Designing a minibinder against Cullin-associated and neddylation-dissociated protein 1

How can a small protein cover a surface where oily side chains lie among charged ones? Burying nonpolar groups is generally favorable, but taking water away from a charge is costly unless a polar partner replaces it. This largely helical site on Cullin-associated and neddylation-dissociated protein 1, from Neoptera, poses that problem.

Target sequence, possibly one domain of the protein: MFQGYPRELLPVTVPGIPSMHICLDFIPELMSQPSIEKQVFAVDLTSYLALRYTVPKSLSVARLAVNTLATLLGVLPSVSRAQLFTPVLSSLVRICRAFPPLVDDTVQLLLQLGRMCEAQKSLIGSMPSHADFESDMKLNEMLCDESRRTYIHILKEAVLKVQVY

Starting binder, 75 residues: SSEKPAKEFQAEVRFDVIVPPLLEDSEGFTPRQQELANRLSEIADRVEANGQKFESEEQLKEFIRLLDELEKEYQ

Structure prediction before any mutation:
């Protein structure tokens, strides 16, 4: 099991160990936990499993990951939202690379994330006496830029799969 | 045709998924960002009129180049 396992090792772990596809069975439980850390780990693990195991089960789990993130986007407060989405942006790129059918939903998720970050930018700017103002503003600005860069990158990779003449 | 994992996940990406996100309004779009989005939209219109296929490899390369430039605006 991956309790406490550093996410930084997943790029080596998933390709390097036989039968890692059995981890797909644990993703739904990890994603259901009320822990941002576990949710991030589950999405990141899913993204590497998707690249190694291009099979129907991996697509189902990856779709669950994207759908769960969409639900969480609608309910998380801004700090928790940033803590979840900042580390999973690269995971979403990998998921879309493995499974082009998920591109549409993933891009729509990132567009909504960007819209919420723009709205939050105005709100934070109206509360400069907030104790964590500088940190919250910086985190929100980074997420806003990174979400846009990410969906553009996903679209760029998707375009390479469109048929030429 | 018994091989299941190899090709069933290579569904075509529809071009109408690509263009609307690039035209999304946002506060603070720079003139540069708007110019890139407009040029991407012009190519996309031609691709759509051409049966969802790029007219040439040169057109594809230009579209990719414009997307790459737009991506760099957020770095």
């Amino acid at each position: 099991m991956f309790q406490g396992y550093p996410r930084e090792l997943l790029p080596v772990t998933v390709p390097g160990i036989p039968s890692m596809h059995i981890c797909l069975d644990f993703i739904p439980e990890l994603m259901s936990q009320p822990s941002i850390e576990k949710q991030v780990f589950a999405v990141d693990l899913t993204s590497y499993l998707a690249l190694r195991y291009t099979v129907p089960k991996s697509l189902s789990v990856a779709r669950l990951a994207v759908n769960t993130l969409a639900t969480l986007l609608g309910v998380l407060p801004s700090v928790s939202r940033a803590q979840l989405f900042t580390p999973v942006l690269s995971s979403l790129v990998r998921i879309c690379r493995a499974f082009p059918p998920l591109v549409d939903d993933t891009v729509q998720l990132l567009l909504q994330l960007g819209r919420m970050c723009e709205a939050q930018k105005s709100l934070i700017g109206s509360m400069p006496s907030h104790a964590d103002f500088e940190s919250d503003m910086k985190l929100n600005e980074m997420l806003c830029d990174e979400s846009r860069r990410t969906y553009i990158h996903i679209l760029k990779e998707a375009v390479l799969k469109v048929q030429v003449y | 045709s018994s091989e299941k994992p190899a090709k069933e996940f290579q569904a075509e990406v529809r071009f109408d998924v690509i263009v609307p996100p690039l035209l999304e309004d946002s506060e603070g779009f720079t003139p540069r960002q708007q110019e890139l989005a407009n040029r991407l939209s012009e190519i996309a219109d031609r691709v759509e009129a051409n049966g969802q296929k790029f007219e040439s490899e040169e057109q594809l390369k230009e579209f990719i180049r414009l997307l790459d430039e737009l991506e760099k605006e957020y770095q």

Every gain, loss and unchanged result here, like every structure, is a computed estimate rather than a measurement. Each candidate is made from and compared with the reference, the best design so far. Edits are always in the binder, and residues numbered above 75 always belong to the target.

1. Q: What do E8I, E55T, E71H and Y74E do to the starting design? A: Predicted affinity decreases sharply, and the edits are dropped. In helix 3 of the reference, E71 forms salt bridges with target R149 and K156, while Y74 lies against D145, R148, R149 and I152. Loop residues E8 and E55 only graze the target. The helix edits are thus the likelier cause, but the candidate cannot be placed reliably.

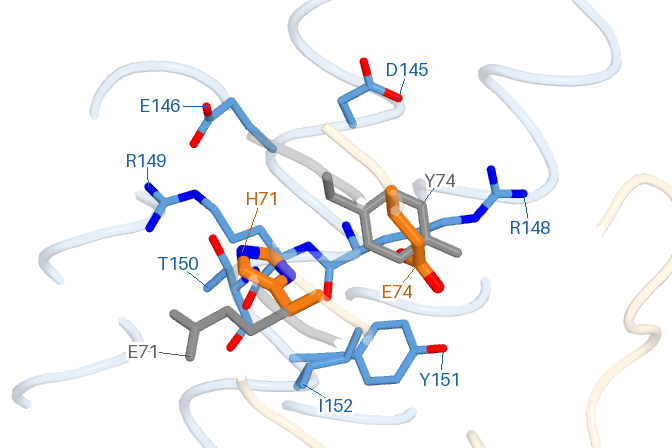
E71H and Y74E overlaid on the reference pose near target R148, R149 and I152, with old side chains gray, new ones orange and target residues blue. Each close-up shows one of several predicted models, with close polar atoms joined by dashes; the text counts only contacts that most of the models share.

2. Q: How does L60Q fare in helix 3? A: It scores level with the reference and is not kept. Glutamine preserves leucine's contact with target V164 and adds a hydrogen bond to the V159 backbone. That bond may only repay the cost of removing water from the amide.

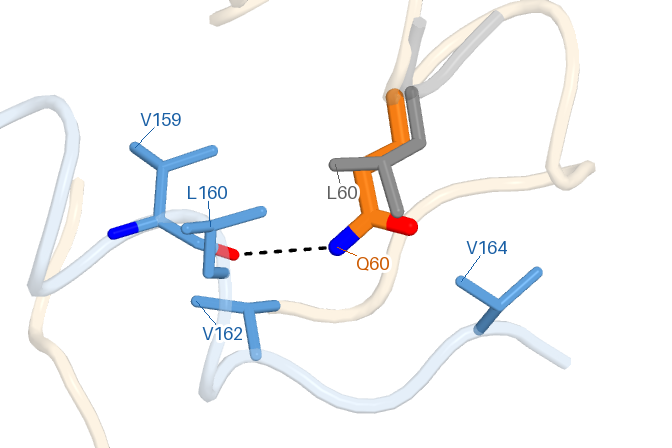
L60Q beside target V159, L160, V162 and V164.

3. Q: What follows from I18Y in helix 1? A: The candidate is expected to be a weaker binder, so I18 stays. Isoleucine rests against target L155 and V159. Tyrosine keeps L155 but exchanges V159 for a hydrogen bond to D104, and binder F54 loses its backbone bond to Y165. The larger, more polar side chain may fit this nonpolar patch less well.

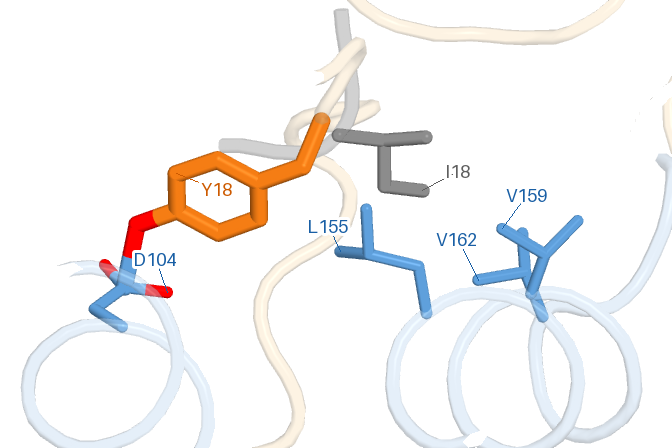
I18Y with target D104, L155, V159 and V162.

4. Q: What happens with E8A, E57Y and F63W? A: The set scores far below the reference and is discarded. Binder E8 and E57 make only glancing contact, whereas F63 in helix 3 meets target V159. Tryptophan might crowd that spot, though there is no dependable model of the new complex to check.

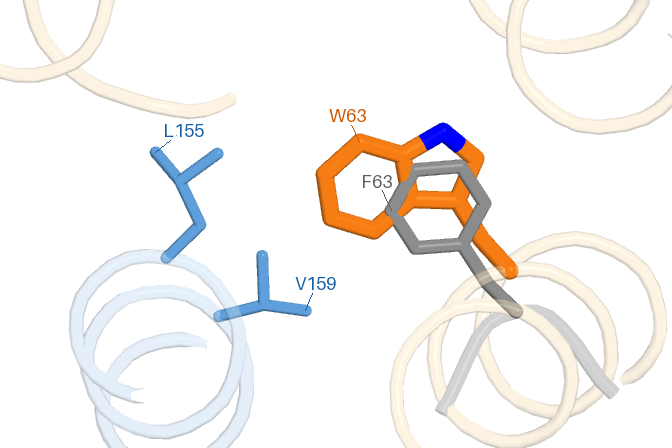
F63W near target L155 and V159.

5. Q: What is the effect of Y74F, which removes a hydroxyl? A: Predicted affinity increases, and this becomes the reference. The ring still lies along target R148, R149 and I152 but no longer reaches D145. Binder E27 and F29 gain contact with R148, while I18 and F54 lose some contacts. Isoleucine and the hydrocarbon stems of the arginines plausibly have little use for tyrosine's hydroxyl.

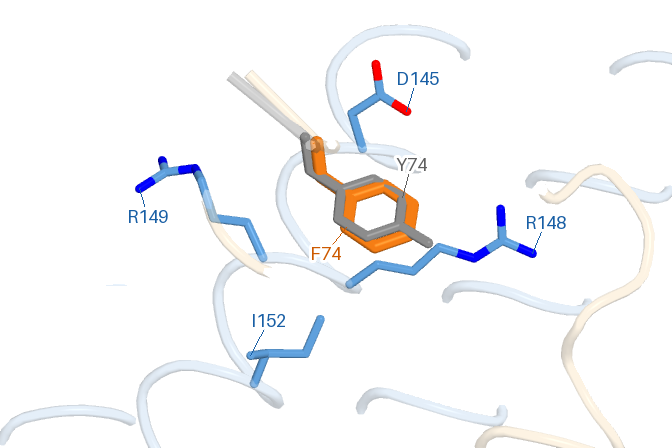
Y74F among target D145, R148, R149 and I152.

6. Q: How do F9V, D25N, F54A and I64V fare together? A: They are computed to be unfavorable and are not retained. Binder F9 had nestled among target T54, V55, P56, L59 and F99, and binder F54 against V159 and V164. Neither smaller loop residue holds a lasting contact, and the binder shifts. N25 loses a backbone-mediated bond to R148, and V64 no longer reaches K156. Lost nonpolar coverage is a plausible cause, though no edit is isolated.

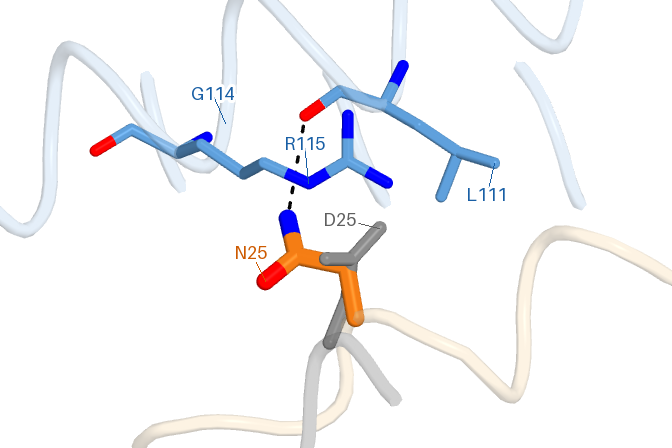
D25N with target L111, G114 and R115.

7. Q: What comes of R14A, D25E, S56M and L70I? A: The candidate is far inferior by the score, so the reference stands. Binder R14 and S56 have little contact to lose, but D25 meets target L111 and R148, and L70 meets I152. Even conservative changes in length or branching could disturb these fits, although the new arrangement is too uncertain to tell.

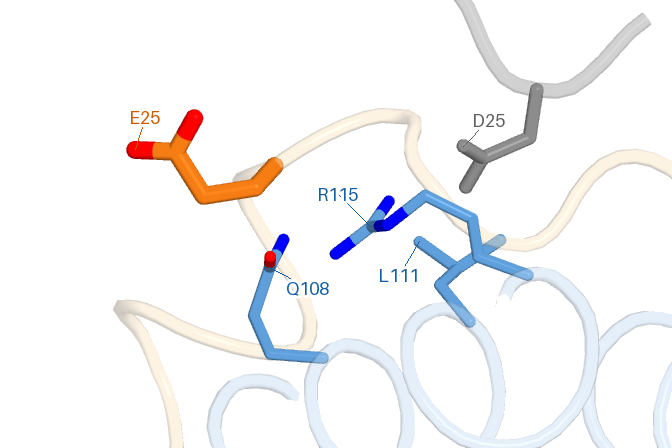
D25E overlaid on the reference pose near target Q108, L111 and R115.

8. Q: Where do E8I, L22Q and E71V lead? A: Predicted affinity decreases greatly, and none is kept. Binder E8 is peripheral, L22 touches target Y151, and E71 bonds with H153 and K156. No reliable complex emerges, but the chemistry suggests a mismatch: glutamine makes a hydrophobic contact polar, and valine cannot form a salt bridge.

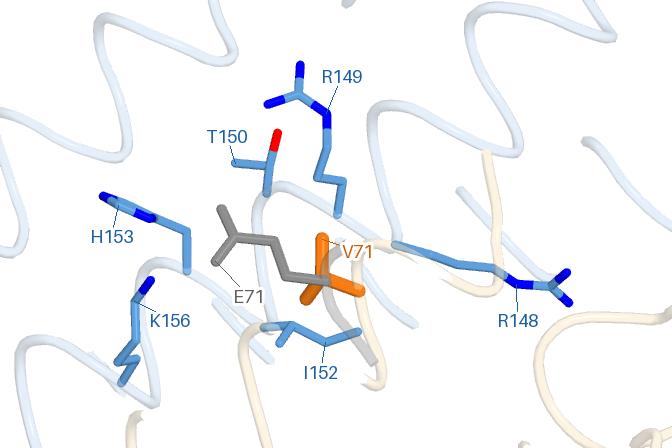
E71V overlaid on the reference pose near target R149, H153 and K156.

9. Q: What does the loop edit E27A do? A: Predicted affinity is essentially unchanged, and E27 stays. Its backbone-mediated hydrogen bond with target R148 disappears, and alanine makes no persistent contact. That bond apparently contributes little.

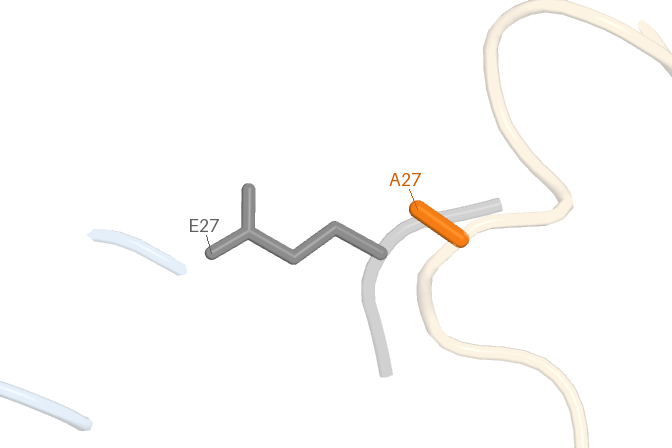
E27A, with no target residue near enough to be drawn.

10. Q: What happens with F9L, G28A and F74S? A: The candidate scores far above the reference and replaces it. L9 keeps target V55, P56, L59 and F99 but releases target T54. A28 brushes R148, and S74 retains R148 and R149 while giving up I152. Elsewhere, binder V13 gains a backbone hydrogen bond with K161, and F15 reaches V162. Smaller side chains at 9 and 74 may let the binder settle differently, but the credit belongs to the set.

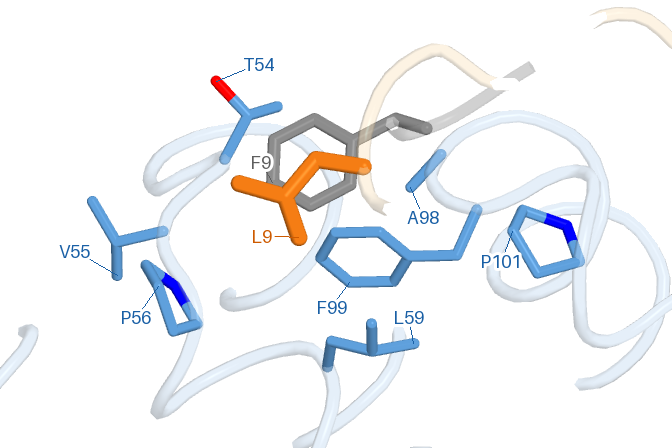
F9L among target T54, V55, P56, L59 and F99.

11. Q: How does the reversal L9F fare alone? A: It is computed to be strongly unfavorable, so L9 stays. Phenylalanine regains target T54, and binder K53 and F54 add contacts with the target's tail, yet the backbone bond between binder V13 and K161 is lost. Leucine suits this particular background, perhaps because it permits that pairing.

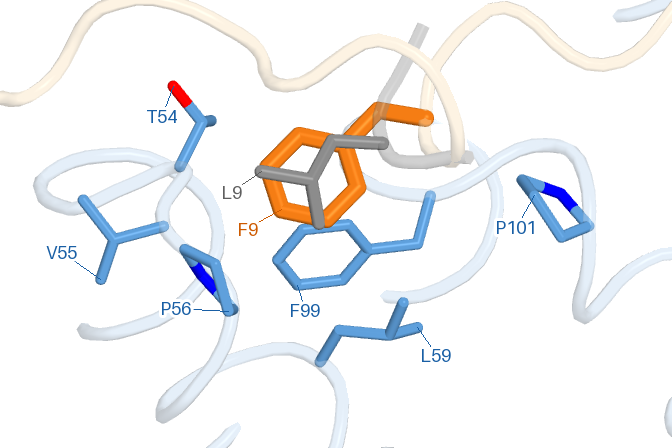
L9F beside target T54, V55, P56, L59 and F99.

12. Q: What results from E8Y, F63Y and D68E? A: A much weaker binder is expected, and the set is dropped. In the reference, E8 forms a salt bridge with target R63, binder F63 touches V159, and D68 pairs with K156. The edits remove a charge, put a hydroxyl near a nonpolar contact and lengthen an acid. Without a trustworthy placement, any could be responsible.

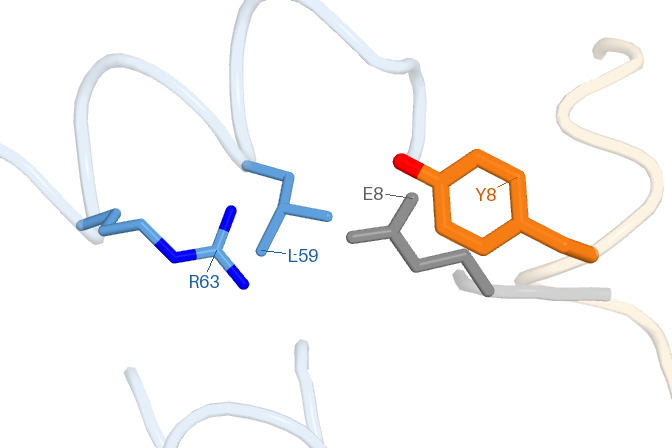
E8Y overlaid on the reference pose near target L59 and R63.

13. Q: How do P21A, D25N and F63Y compare with the reference? A: They score far below it and are discarded. In helix 1, P21 had touched target V107, while D25 formed a salt bridge with R148 and a hydrogen bond with Y151. Asparagine lacks the charge for that bridge. F63Y again accompanies a loss, but it is not tested alone, and the new contacts are unresolved.

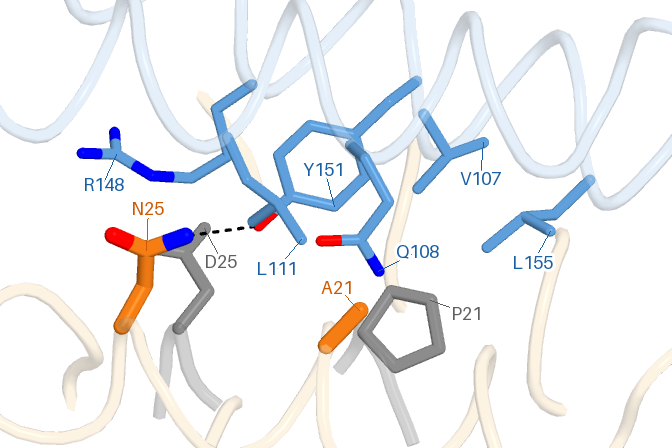
P21A and D25N near target V107, L111, R148 and Y151.

14. Q: What do K4H, E24Y and S56V bring? A: Predicted affinity decreases steeply, leaving the reference in place. Binder loop residues K4 and S56 hardly engage the target, whereas E24 in helix 1 pairs with R115. Trading that acid for a bulky ring is a possible cause, though the candidate has no well-defined position on the target.

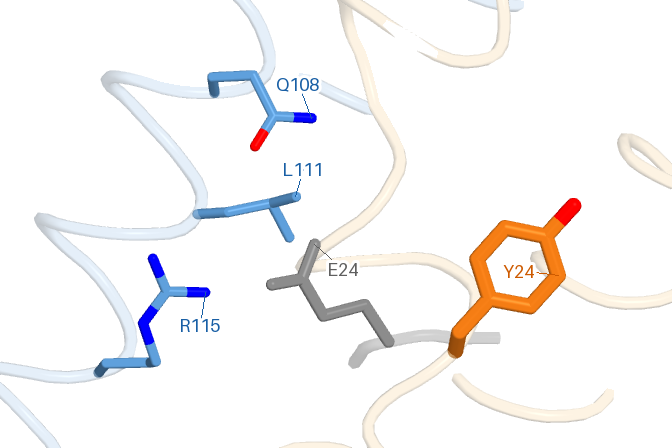
E24Y overlaid on the reference pose near target Q108, L111 and R115.

15. Q: What comes of L9F, V17K, A28N and L60K? A: The candidate is superior by the score and becomes the reference. K60 keeps target V164, adds L160 and hydrogen-bonds to the backbones of L160 and V162. Lysine suits the exposed carbonyls typical of a helix end. N28 reaches E118, while K17 only skims D104, which valine had contacted. F9 regains target T54, and the V13 backbone bond is again lost. Since L9F alone is unfavorable, the other edits together appear to offset or alter its effect.

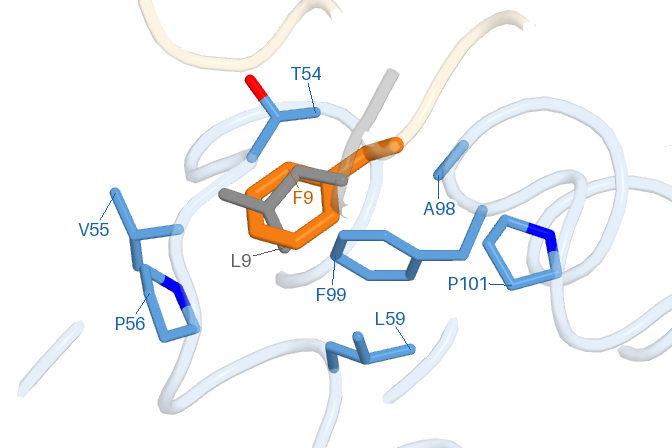
L9F with target T54, V55, P56, L59, A98 and F99.

16. Q: What is the effect of V13F, P20Q and E57K? A: The set is computed to be neutral and is not adopted. F13 extends valine's contact with target A158 to V159 and V162, position 20 stays off the interface, and K57 loosens the contact with V164. The effects may cancel, or each may be small.

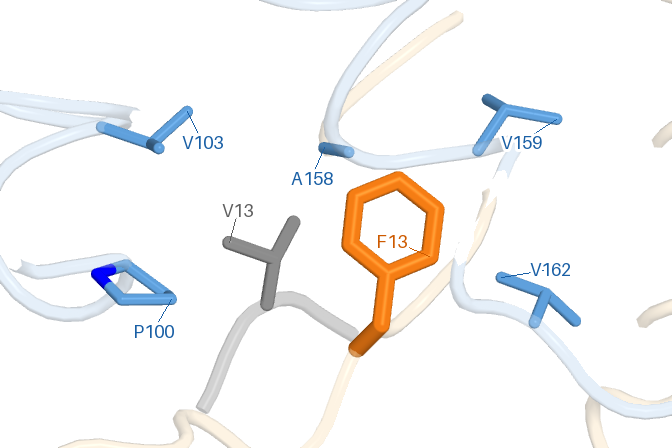
V13F near target P100, A158, V159 and V162.

17. Q: Where do D45S, K60A and S74F lead? A: The candidate scores about the same, so the reference remains. Position 45 in helix 2 has no lasting target contact. A60 gives up lysine's hydrogen bonds, while F74 adds target D145 and I152 to serine's partners, R148 and R149. A gain might balance a loss, but the contacts cannot establish that.

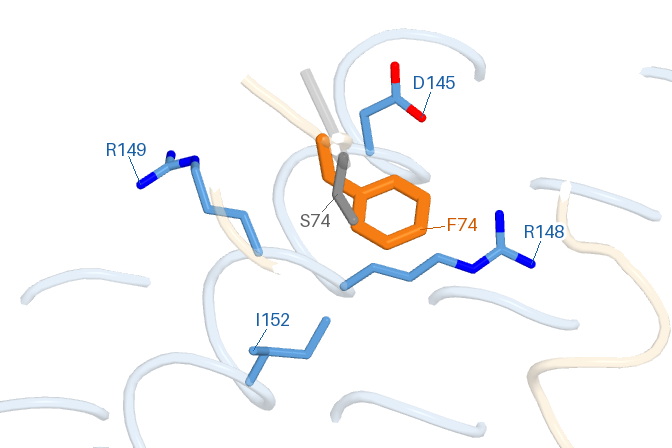
S74F among target D145, R148, R149 and I152.

18. Q: How do E12M, P21E, E57M and L67I fare? A: They are far inferior by the score and are not kept. E21 touches target L111 instead of proline's partner V107, and I67 keeps K156 but loses V159. Position 12 remains marginal, and M57 still meets V164. Placing a charge beside nonpolar residues while uncovering part of V159 may explain the decline.

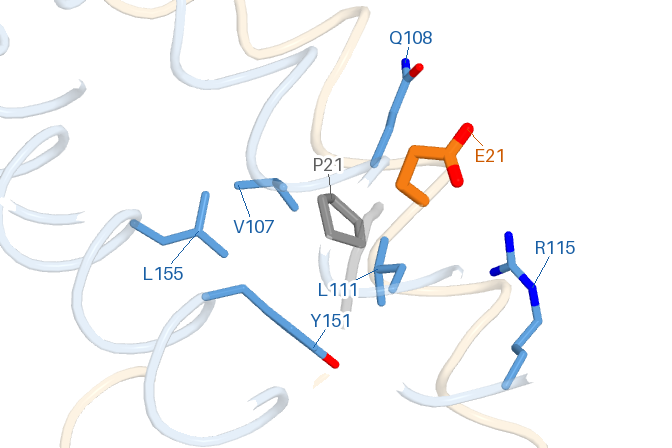
P21E near target V107, L111, Y151 and L155.

The best design overall is candidate 15, which scores far above the start. It carries V17K, G28N, L60K and Y74S, with position 9 back at phenylalanine.

Final sequence: SSEKPAKEFQAEVRFDKIVPPLLEDSENFTPRQQELANRLSEIADRVEANGQKFESEEQKKEFIRLLDELEKESQ

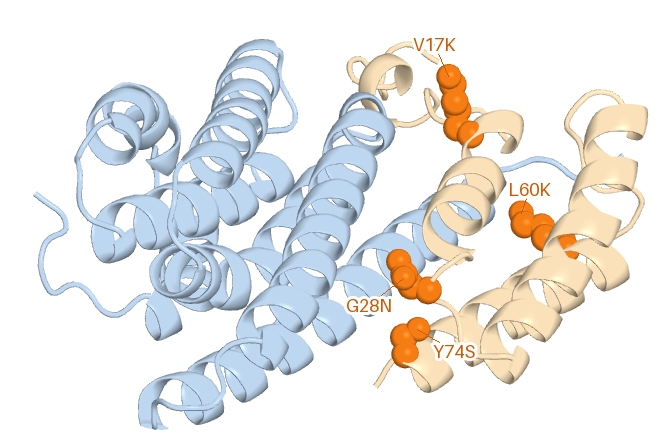
The whole final complex, with the target pale blue, the binder pale orange and side chains that differ from the start as orange spheres.

The predictions favor a binder that covers this target's nonpolar residues with nonpolar side chains. Binder I18, P21 and L22 cover target V107, Y151, L155 and V159, while F54, F63, I64 and L67 gather around V159, with F54 also pairing its backbone with the target's tail. Position 9 calls for a sizeable hydrophobic group against target V55, P56, L59 and F99. Leucine is preferred in the direct comparison, although the best design carries phenylalanine.

Around this core, the predictions favor keeping acids opposite the target's bases: D25 by R148, D68 and E71 by K156, and E24 near R115. That evidence comes from grouped edits. Position 74 accepts serine or phenylalanine, and position 60 tolerates long polar side chains that reach the target's backbone.

The clearest edit to avoid is I18Y. With less certainty, the predictions also disfavor removing those acids, enlarging F63, replacing P21, or cutting binder positions 9 and 54 down to small side chains. Extra contacts alone do not ensure higher predicted affinity.